A proline sits in a loop on our target, a DJ-1/PfpI domain-containing protein from Eurotiales. It shares the binding site with a methionine-rich helix and several acidic loop residues.

Here is the target: MKKKHPKLIRFGIPLFEYQALDVIGPLDVIAGTSIALLKQYDALGAIPKGLSEHGLELEFYHISEVANKTVPKNLELENLDVVATTTTAECPQIDYLLLGGPMPGFKLSEEMNAFIRDRVAKNEIKTIFTTCTGASVLAQTGLLDGKRATVNNGMIEMARQMYPAVNWVDKSEKVNWVIDGSIWTANGACTGMDMFAHWLIQQCGEKLAKFQFEALGYHPRGADGKLLDL

And here is our starting minibinder, 88 residues long: MTRAEALRDMRRFFQFSVRRMAMKAQRLSGGKLTYEQGLEKTRDALRSAVENPAGDASPAEVEMFRHMLPVAKKMLAKYRATGFDNID

A model of the two together, with the target as the first chain:
């Protein structure tokens, strides 16, 4: 019987002063589906037989500007220092981008902006995810121009003034994230986790995704805010 | 969403932003600043951003700071009068 090769899932996470839950929440939703981890559990008899066959080959790259490679970024709400694992110059091939949400007034560096735009222009990036105010960061690159997107409700008014070329979706449409082609935008941290749960089911199927969610004590919601029936 | 609803959401969001800026000022001072002094520094930083904008600041960015400045002013005044900074 032929085994399928595991899906290779390579995330690039530009490191800046984002809210920790905007990034760590979504990453932890998917991290337990690592095929390497699941194979170790299978060898110990700790998971149902056959579950590890659905596992993903996960890679996570936290990316800084070159000059900041060893400089901690303090995530202020949590007083948590994060150090990048790579730089814009050294970052391996990635399939996905995740942008967390910073405080108002954050400006994406020209180096990081160029990195994001270059990797998208090379057709490297399958999907860009944003959470909370992260859509305002992506908007700075111009990649949201003409797209439907959402952002934290408190920033909708300013986003419309600052980025009028984006078709901003507000809370009156009663959706917590918006998908427009390869760009997925969630309006918050927890809705960002729900968006990732939706995406994860597509990647590894319901059986493994449900196992992962149960291991977290997590009951994901759909874009409409209703609990998923899993 | 009505413009009034959007402005109300924005002002609530900016209150949290102002609090976080004031607490950051306290933290960067090594705890030497009071919260009131943190609010004062935040108001002053916002005033400077409006009156002497950075060379690369867009008009929309300056307008954002122009919305934040009265929020910071009201929070400081309320805090001085009552010890509470909520202006809703």
């Amino acid at each position: 019987m032929k085994k399928k090769h595991p899906k290779l899932i390579r995330f690039g996470i530009p490191l800046f002063e984002y809210q920790a839950l905007d990034v760590i929440g979504p990453l932890d939703v998917i991290a337990g589906t690592s095929i390497a981890l699941l194979k170790q559990y299978d060898a110990l008899g700790a998971i149902p037989k056959g579950l590890s066959e659905h596992g993903l080959e996960l890679e996570f790259y936290h990316i800084s500007e070159v000059a900041n490679k060893t400089v901690p970024k303090n995530l202020e709400l949590e007083n948590l220092d994060v150090v990048a694992t790579t730089t814009t110059a050294e970052c391996p091939q990635i399939d996905y981008l995740l942008l967390g949400g910073p405080m108002p007034g954050f400006k994406l560096s020209e180096e990081m902006n160029a990195f994001i735009r270059d990797r998208v222009a090379k057709n490297e990036i399958k999907t860009i995810f944003t959470t909370c105010t992260g859509a305002s960061v992506l908007a700075q690159t111009g990649l949201l121009d003409g797209k439907r997107a959402t952002v934290n409700n408190g920033m909708i008014e300013m986003a419309r003034q600052m980025y009028p070329a984006v078709n901003w979706v507000d809370k009156s449409e009663k959706v917590n994230w918006v998908i427009d082609g390869s760009i997925w935008t969630a309006n918050g941290a927890c809705t960002g986790m729900d968006m990732f749960a939706h995406w994860l089911i597509q990647q590894c199927g319901e059986k493994l995704a449900k196992f992962q969610f149960e291991a977290l004590g997590y009951h994901p919601r759909g874009a409409d805010g209703k609990l998923l029936d899993l | 969403m009505t413009r009034a609803e959007a402005l109300r959401d924005m002002r609530r969001f900016f209150q949290f932003s102002v609090r976080r800026m004031a607490m950051k000022a306290q933290r960067l001072s090594g705890g030497k600043l009071t919260y009131e002094q943190g609010l004062e520094k935040t108001r002053d930083a916002l005033r400077s951003a409006v009156e002497n904008p950075a060379g690369d600041a867009s008009p929309a960015e300056v307008e954002m700071f122009r919305h934040m400045l009265p929020v910071a002013k009201k929070m400081l005044a309320k805090y001085r009068a009552t010890g509470f900074d909520n202006i809703d």

That proline is the target's P104. The binder lays helices 1 and 3 against it and against the target helix carrying M155, M158 and M162, while the far end of helix 1 reaches the target's E76. Every structure and binding change we discuss comes from computer prediction, and none has been measured at the bench. We compare each design with the best so far, which I call the incumbent.

## Design 1: R3N

We begin early in helix 1, where R3N replaces an arginine that forms a salt bridge with the target's E157. After R3N, the binder is predicted to bind as before, so the starting design remains the incumbent. The asparagine finds no lasting partner, and the binder also loses contacts from M1 to target S172 and from M10 to target E157. Apparently this salt bridge is dispensable.

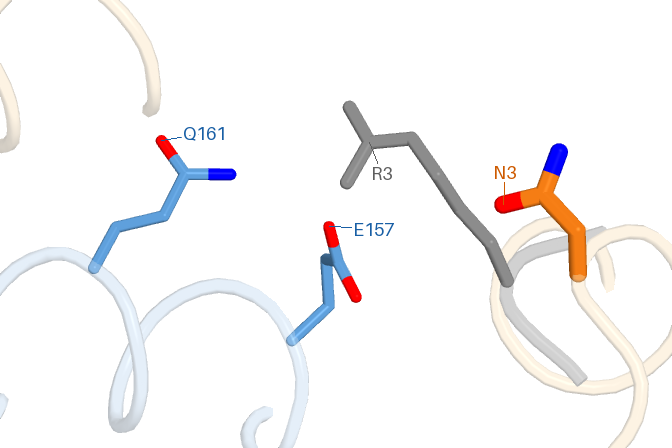
R3N is shown with the old side chain in gray, the new one in orange, and target residues E157 and Q161 in blue. Dashes in these pictures mark polar contacts in a single prediction; the discussion ignores those that don't recur across predictions.

## Design 2: M10Q

The binder's M10, also in helix 1, rests against the target's E157 and M158. The M10Q change is computed to be neutral for binding, and we leave it behind. Glutamine keeps only the M158 contact, which suggests that a polar side chain of similar length does enough here.

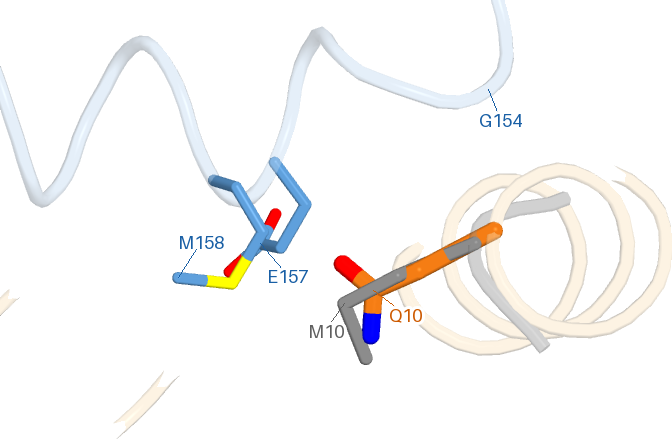
M10Q appears beside the target's G154, E157 and M158.

## Design 3: F14D

One turn along, F14D puts aspartate in place of a phenylalanine touching the target's P104. The F14D form is predicted to grip the target less tightly, so F14 stays.

Aspartate makes no stable contact. The binder's R27 gains a hydrogen bond to target N74, but its M10 and F13 let go of target M158 and M155, respectively. A short, charged group probably unsettles this hydrophobic cluster.

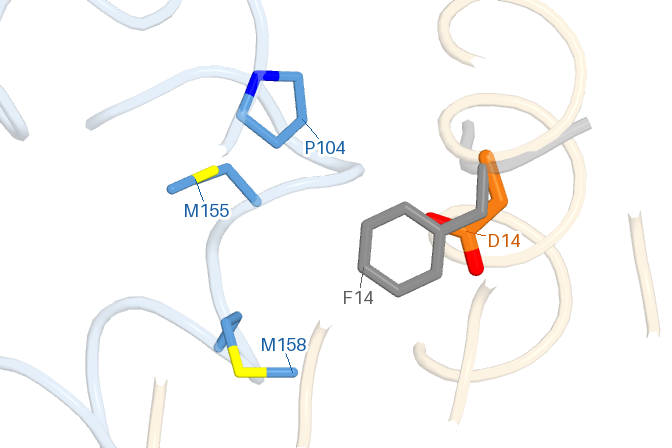
F14D is drawn with the target's P104, M155 and M158.

## Design 4: F13R

Next door, the binder's F13 nestles among the target's P104, T133, N152, G154 and M155. F13R renders the binder far less potent at binding in the prediction, and it is dropped. The binder can no longer be placed reliably, so we have no new contacts to read. My inference is that this recess suits a nonpolar ring and cannot repay the cost of burying a charge.

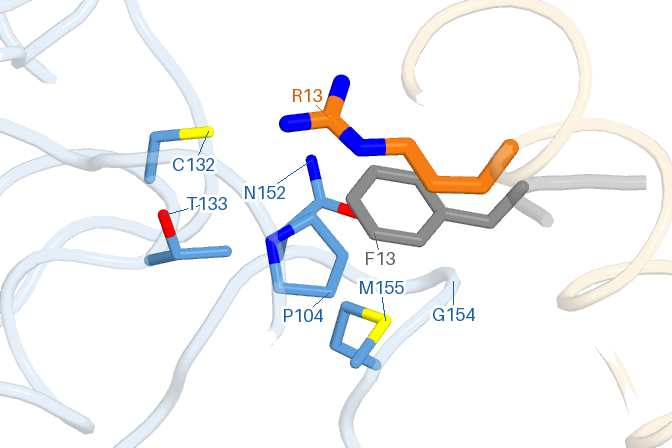
F13R is shown with the target's P104, C132, T133, N152, G154 and M155.

## Design 5: R20W

Further down helix 1, R20 lies against the target's L77 and M103. After R20W, we expect the binder to bind much as before, and the incumbent stands. Tryptophan keeps both contacts and adds target E76, while the binder's R27 loses its own contact there. Perhaps an indole ring and arginine's hydrocarbon stem cover this surface about equally well.

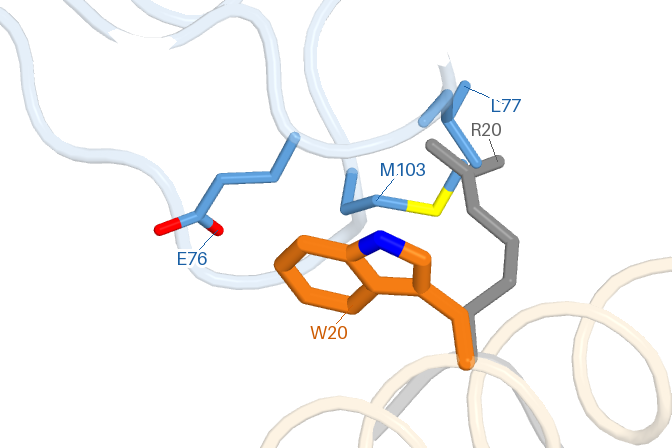
R20W sits alongside the target's E76, L77 and M103.

## Design 6: E63D

Over on helix 3, E63D shortens a glutamate that only grazes the target's M158 and Q161. The change is neutral for predicted binding and is not kept. Aspartate skims the same residues with the same charge, so the target presumably sees little difference.

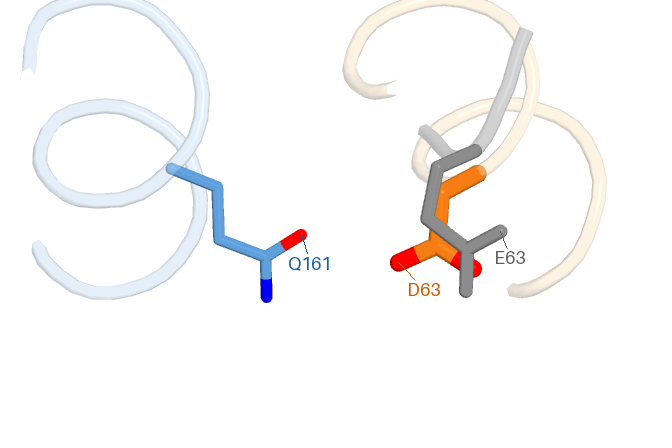
E63D is pictured with the target's Q161.

## Design 7: S17H

Back in helix 1, S17H enlarges a serine that meets the target's P104. The S17H form is modelled as gripping the target about as tightly, so serine remains. Histidine touches both M103 and P104 on the target, and the binder's M64 picks up target M155. Burying a polar ring may offset whatever the added contact offers.

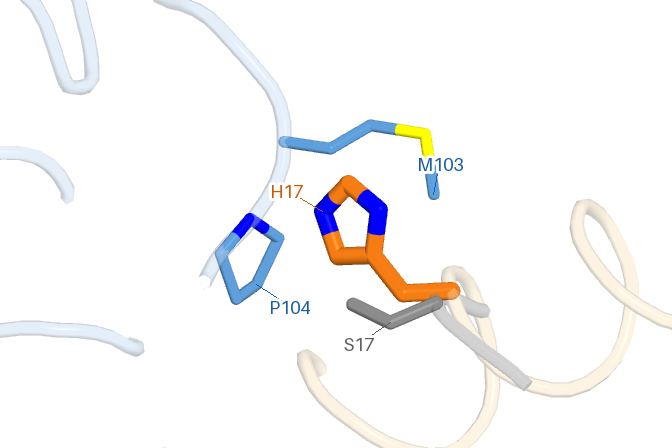
S17H appears with the target's M103 and P104.

## Design 8: M21F

The binder's M21, a turn further on, just brushes the target's M103. M21F renders the binder more potent at binding, by prediction, and gives us a new incumbent.

Phenylalanine settles against target M103, and the binder's M68 now reaches target P104. A rigid ring plausibly fits this nonpolar loop better than a flexible methionine, and gives up less freedom in doing so.

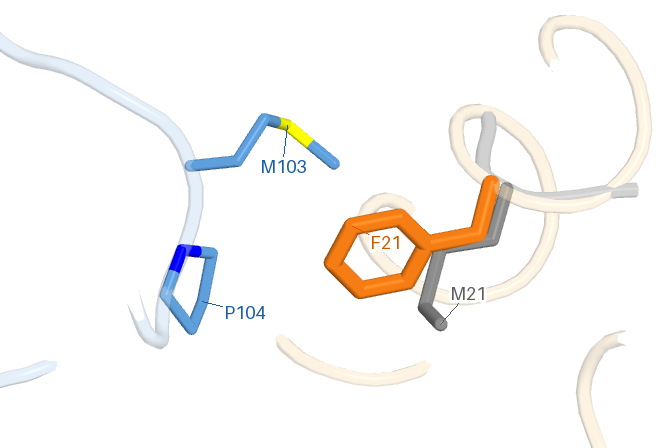
M21F is shown next to the target's M103 and P104.

## Design 9: L7M

With F21 in place, we turn to L7 in helix 1, which leans on the target's E157. After L7M, computed binding is about where it was, and leucine stays. Methionine holds the same contact, although the binder's M1 loses its packing with target I156 and a backbone hydrogen bond to target D170. The two hydrophobic side chains look interchangeable here.

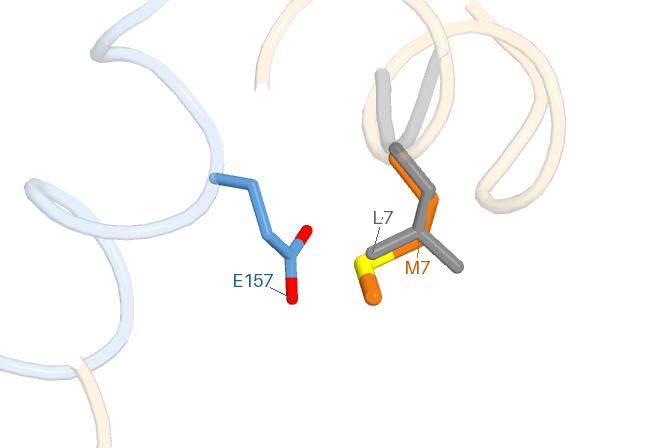
L7M is drawn beside the target's E157.

## Design 10: A60F

In helix 3, A60F swaps in a ring for an alanine touching the target's M162. The change is predicted to hurt binding and is discarded.

Notice that phenylalanine actually touches more, reaching the target's M155, M158, M162 and Y163, while binder H67 gains target M158. But the salt bridge from binder E61 to target K107 disappears. The bulk may shift helix 3, costing more than the extra packing returns.

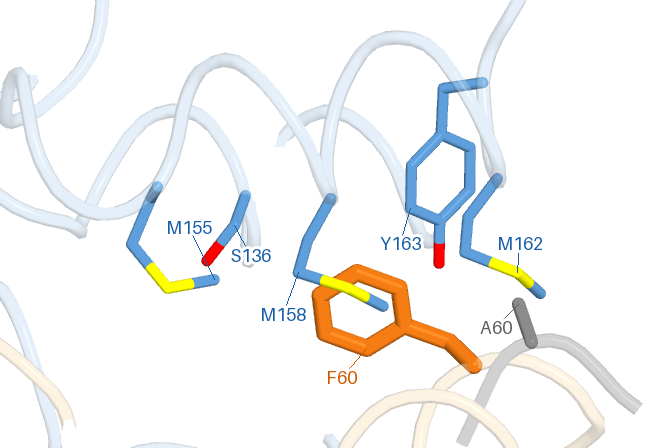
A60F is shown with the old binder laid onto the new pose, near the target's S136, M155, M158, M162 and Y163.

## Design 11: F84N

F84 lies in the binder's C-terminal loop and has no persistent contact with the target. The F84N form is predicted to grip more tightly, so the incumbent becomes M21F/F84N.

Asparagine does not engage the target either. Elsewhere, the binder's R27 trades a salt bridge with target E76 for a hydrogen bond to target N74 and packing against target N79. The effect seems indirect, and the contacts do not tell us how it arises.

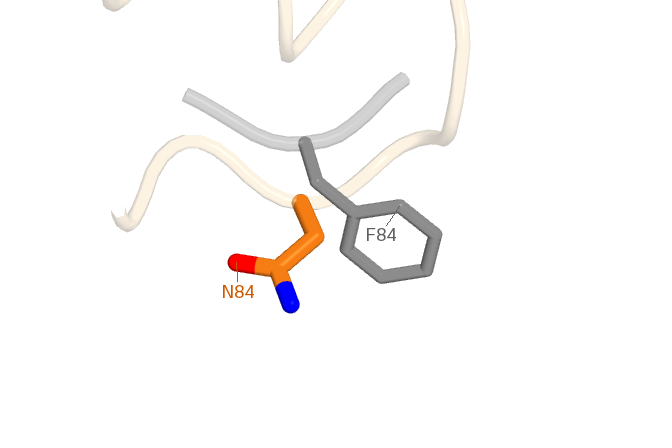
F84N is shown alone, with no target residue close enough to draw.

## Design 12: A81E

Nearby in helix 3, A81E adds a charge at another position that stays clear of the target. The edit leaves the binder neither more nor less potent in predicted binding, and it is not carried forward. Glutamate also finds no target partner, which is probably why it matters so little.

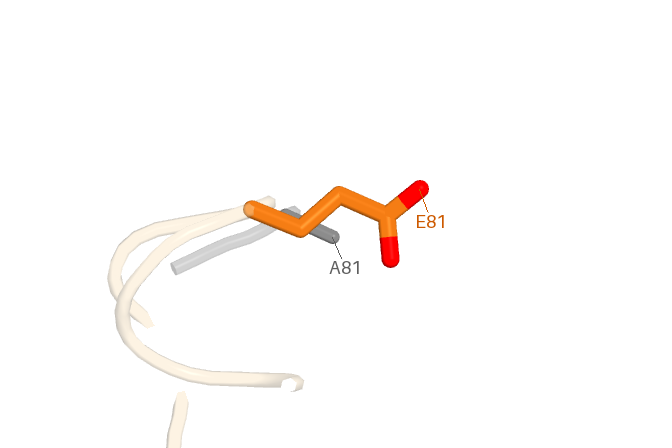
A81E appears without any target residue in drawing range.

## Design 13: F21M

F21M restores the original methionine where the incumbent's ring lies against the target's M103. After F21M, the binder is expected to bind more loosely, so we keep F21. Methionine contacts M103 this time too, so merely reaching that residue cannot explain the difference. Both directions of the swap favor phenylalanine, perhaps for its broad, rigid face.

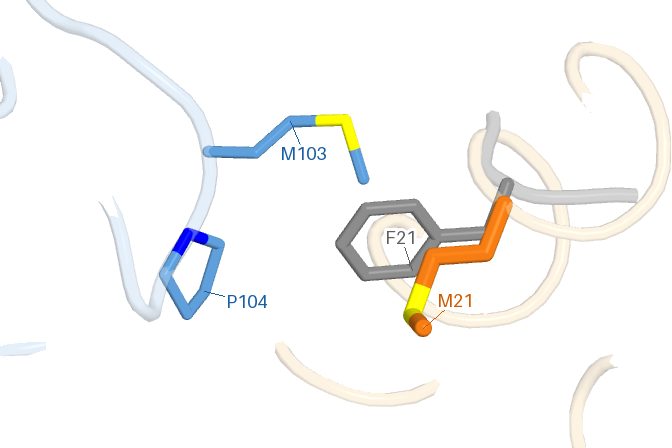
F21M is pictured with the target's M103 and P104.

## Design 14: D56W

In a binder loop, D56 holds the target's K107 through a backbone hydrogen bond and, in the incumbent, a salt bridge. The D56W change hurts modelled binding and is set aside. Tryptophan preserves the backbone bond but cannot pair with lysine's charge, so the missing salt bridge is the likely cost.

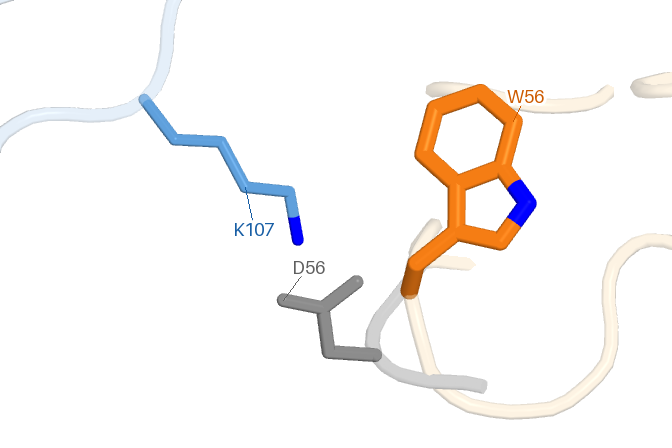
D56W is shown beside the target's K107.

## Design 15: M23K

M23K puts lysine at a helix 1 position where methionine has no regular partner on the target. The M23K form is computed to grip the target more tightly, and the incumbent is now M21F/M23K/F84N.

Lysine itself only skims the target's E78. However, binder K24 gains a salt bridge to target E17, and binder R27 settles against target N74. Contacts from the binder's M1, M10 and R20 to the target's D170, E157 and L77, respectively, fall away. Added positive charge may draw this end of the helix toward the acidic loops.

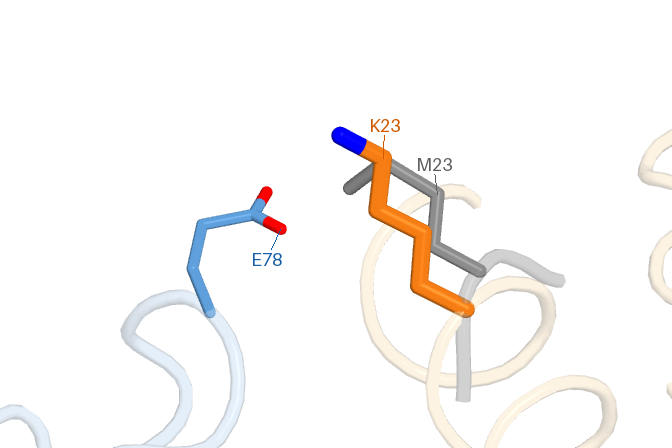
M23K appears with the target's E78.

## Design 16: M1W

At the binder's N-terminus, M1 lies across the target's I156, D170 and K171, with a backbone hydrogen bond to target S172. M1W leaves predicted binding potency about the same, and the incumbent holds. Tryptophan keeps the packing but loses the hydrogen bond, while binder R27 gains a salt bridge to target E17. Either large side chain seems able to cover this patch.

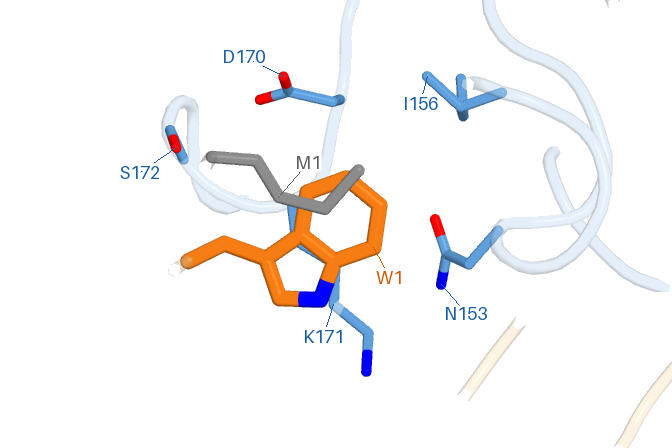
M1W is drawn with the target's N153, I156, D170, K171 and S172.

## Design 17: R27E

R27E reverses the charge of a helix 1 arginine resting on the target's N74. After R27E, the binder is predicted to bind more loosely, so arginine stays. Glutamate hardly reaches N74, though binder R20 gains contact with target E76. Repulsion from the target's acidic loop is a reasonable explanation, and the shorter reach may contribute.

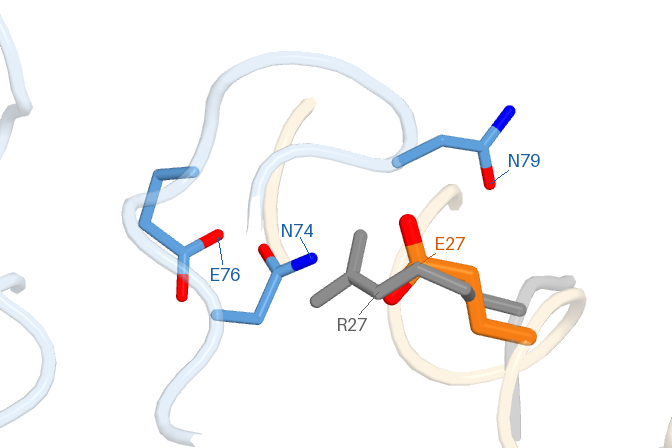
R27E is shown with the target's N74, E76 and N79.

## What this target wants

The best design overall is M21F/M23K/F84N, with a confidently modelled interface and far better predicted binding than the start.

Here is its sequence: MTRAEALRDMRRFFQFSVRRFAKKAQRLSGGKLTYEQGLEKTRDALRSAVENPAGDASPAEVEMFRHMLPVAKKMLAKYRATGNDNID

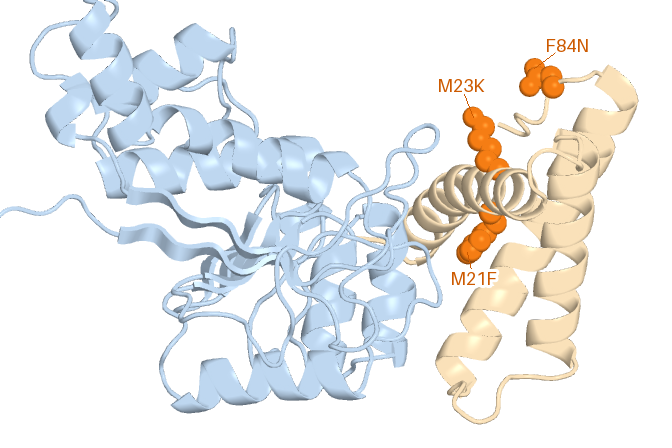
The whole final complex shows the target in pale blue, the binder in pale orange, and side chains that differ from the start as orange spheres.

First, the predictions favor a hydrophobic center around the target's M103 and P104. Keep the binder's F13 in its recess and F21 against target M103. Keep F14 as well, although it has no firm target contact in the final complex and may act through its neighbors. From helix 3, the binder's M64, F65 and M68 complete this surface, though no edit tests them.

Second, they favor matching charges on either side. Basic binder residues at 23, 24 and 27 face the target's acidic loops, and acidic ones at 56 and 61 face its K107. The direct evidence comes from positions 23, 27 and 56. Away from the interface, asparagine is preferred to phenylalanine at binder position 84, for reasons that remain unclear.

Binder positions 1, 3, 7, 10, 17, 20, 63 and 81 each tolerate the one substitution tried, so gaining or losing a contact need not change predicted binding. What the predictions discourage in the binder is charge in place of the rings at 13 and 14, an acid at 27, tryptophan in place of the acid at 56, and a bulky ring at 60, where a small alanine serves better.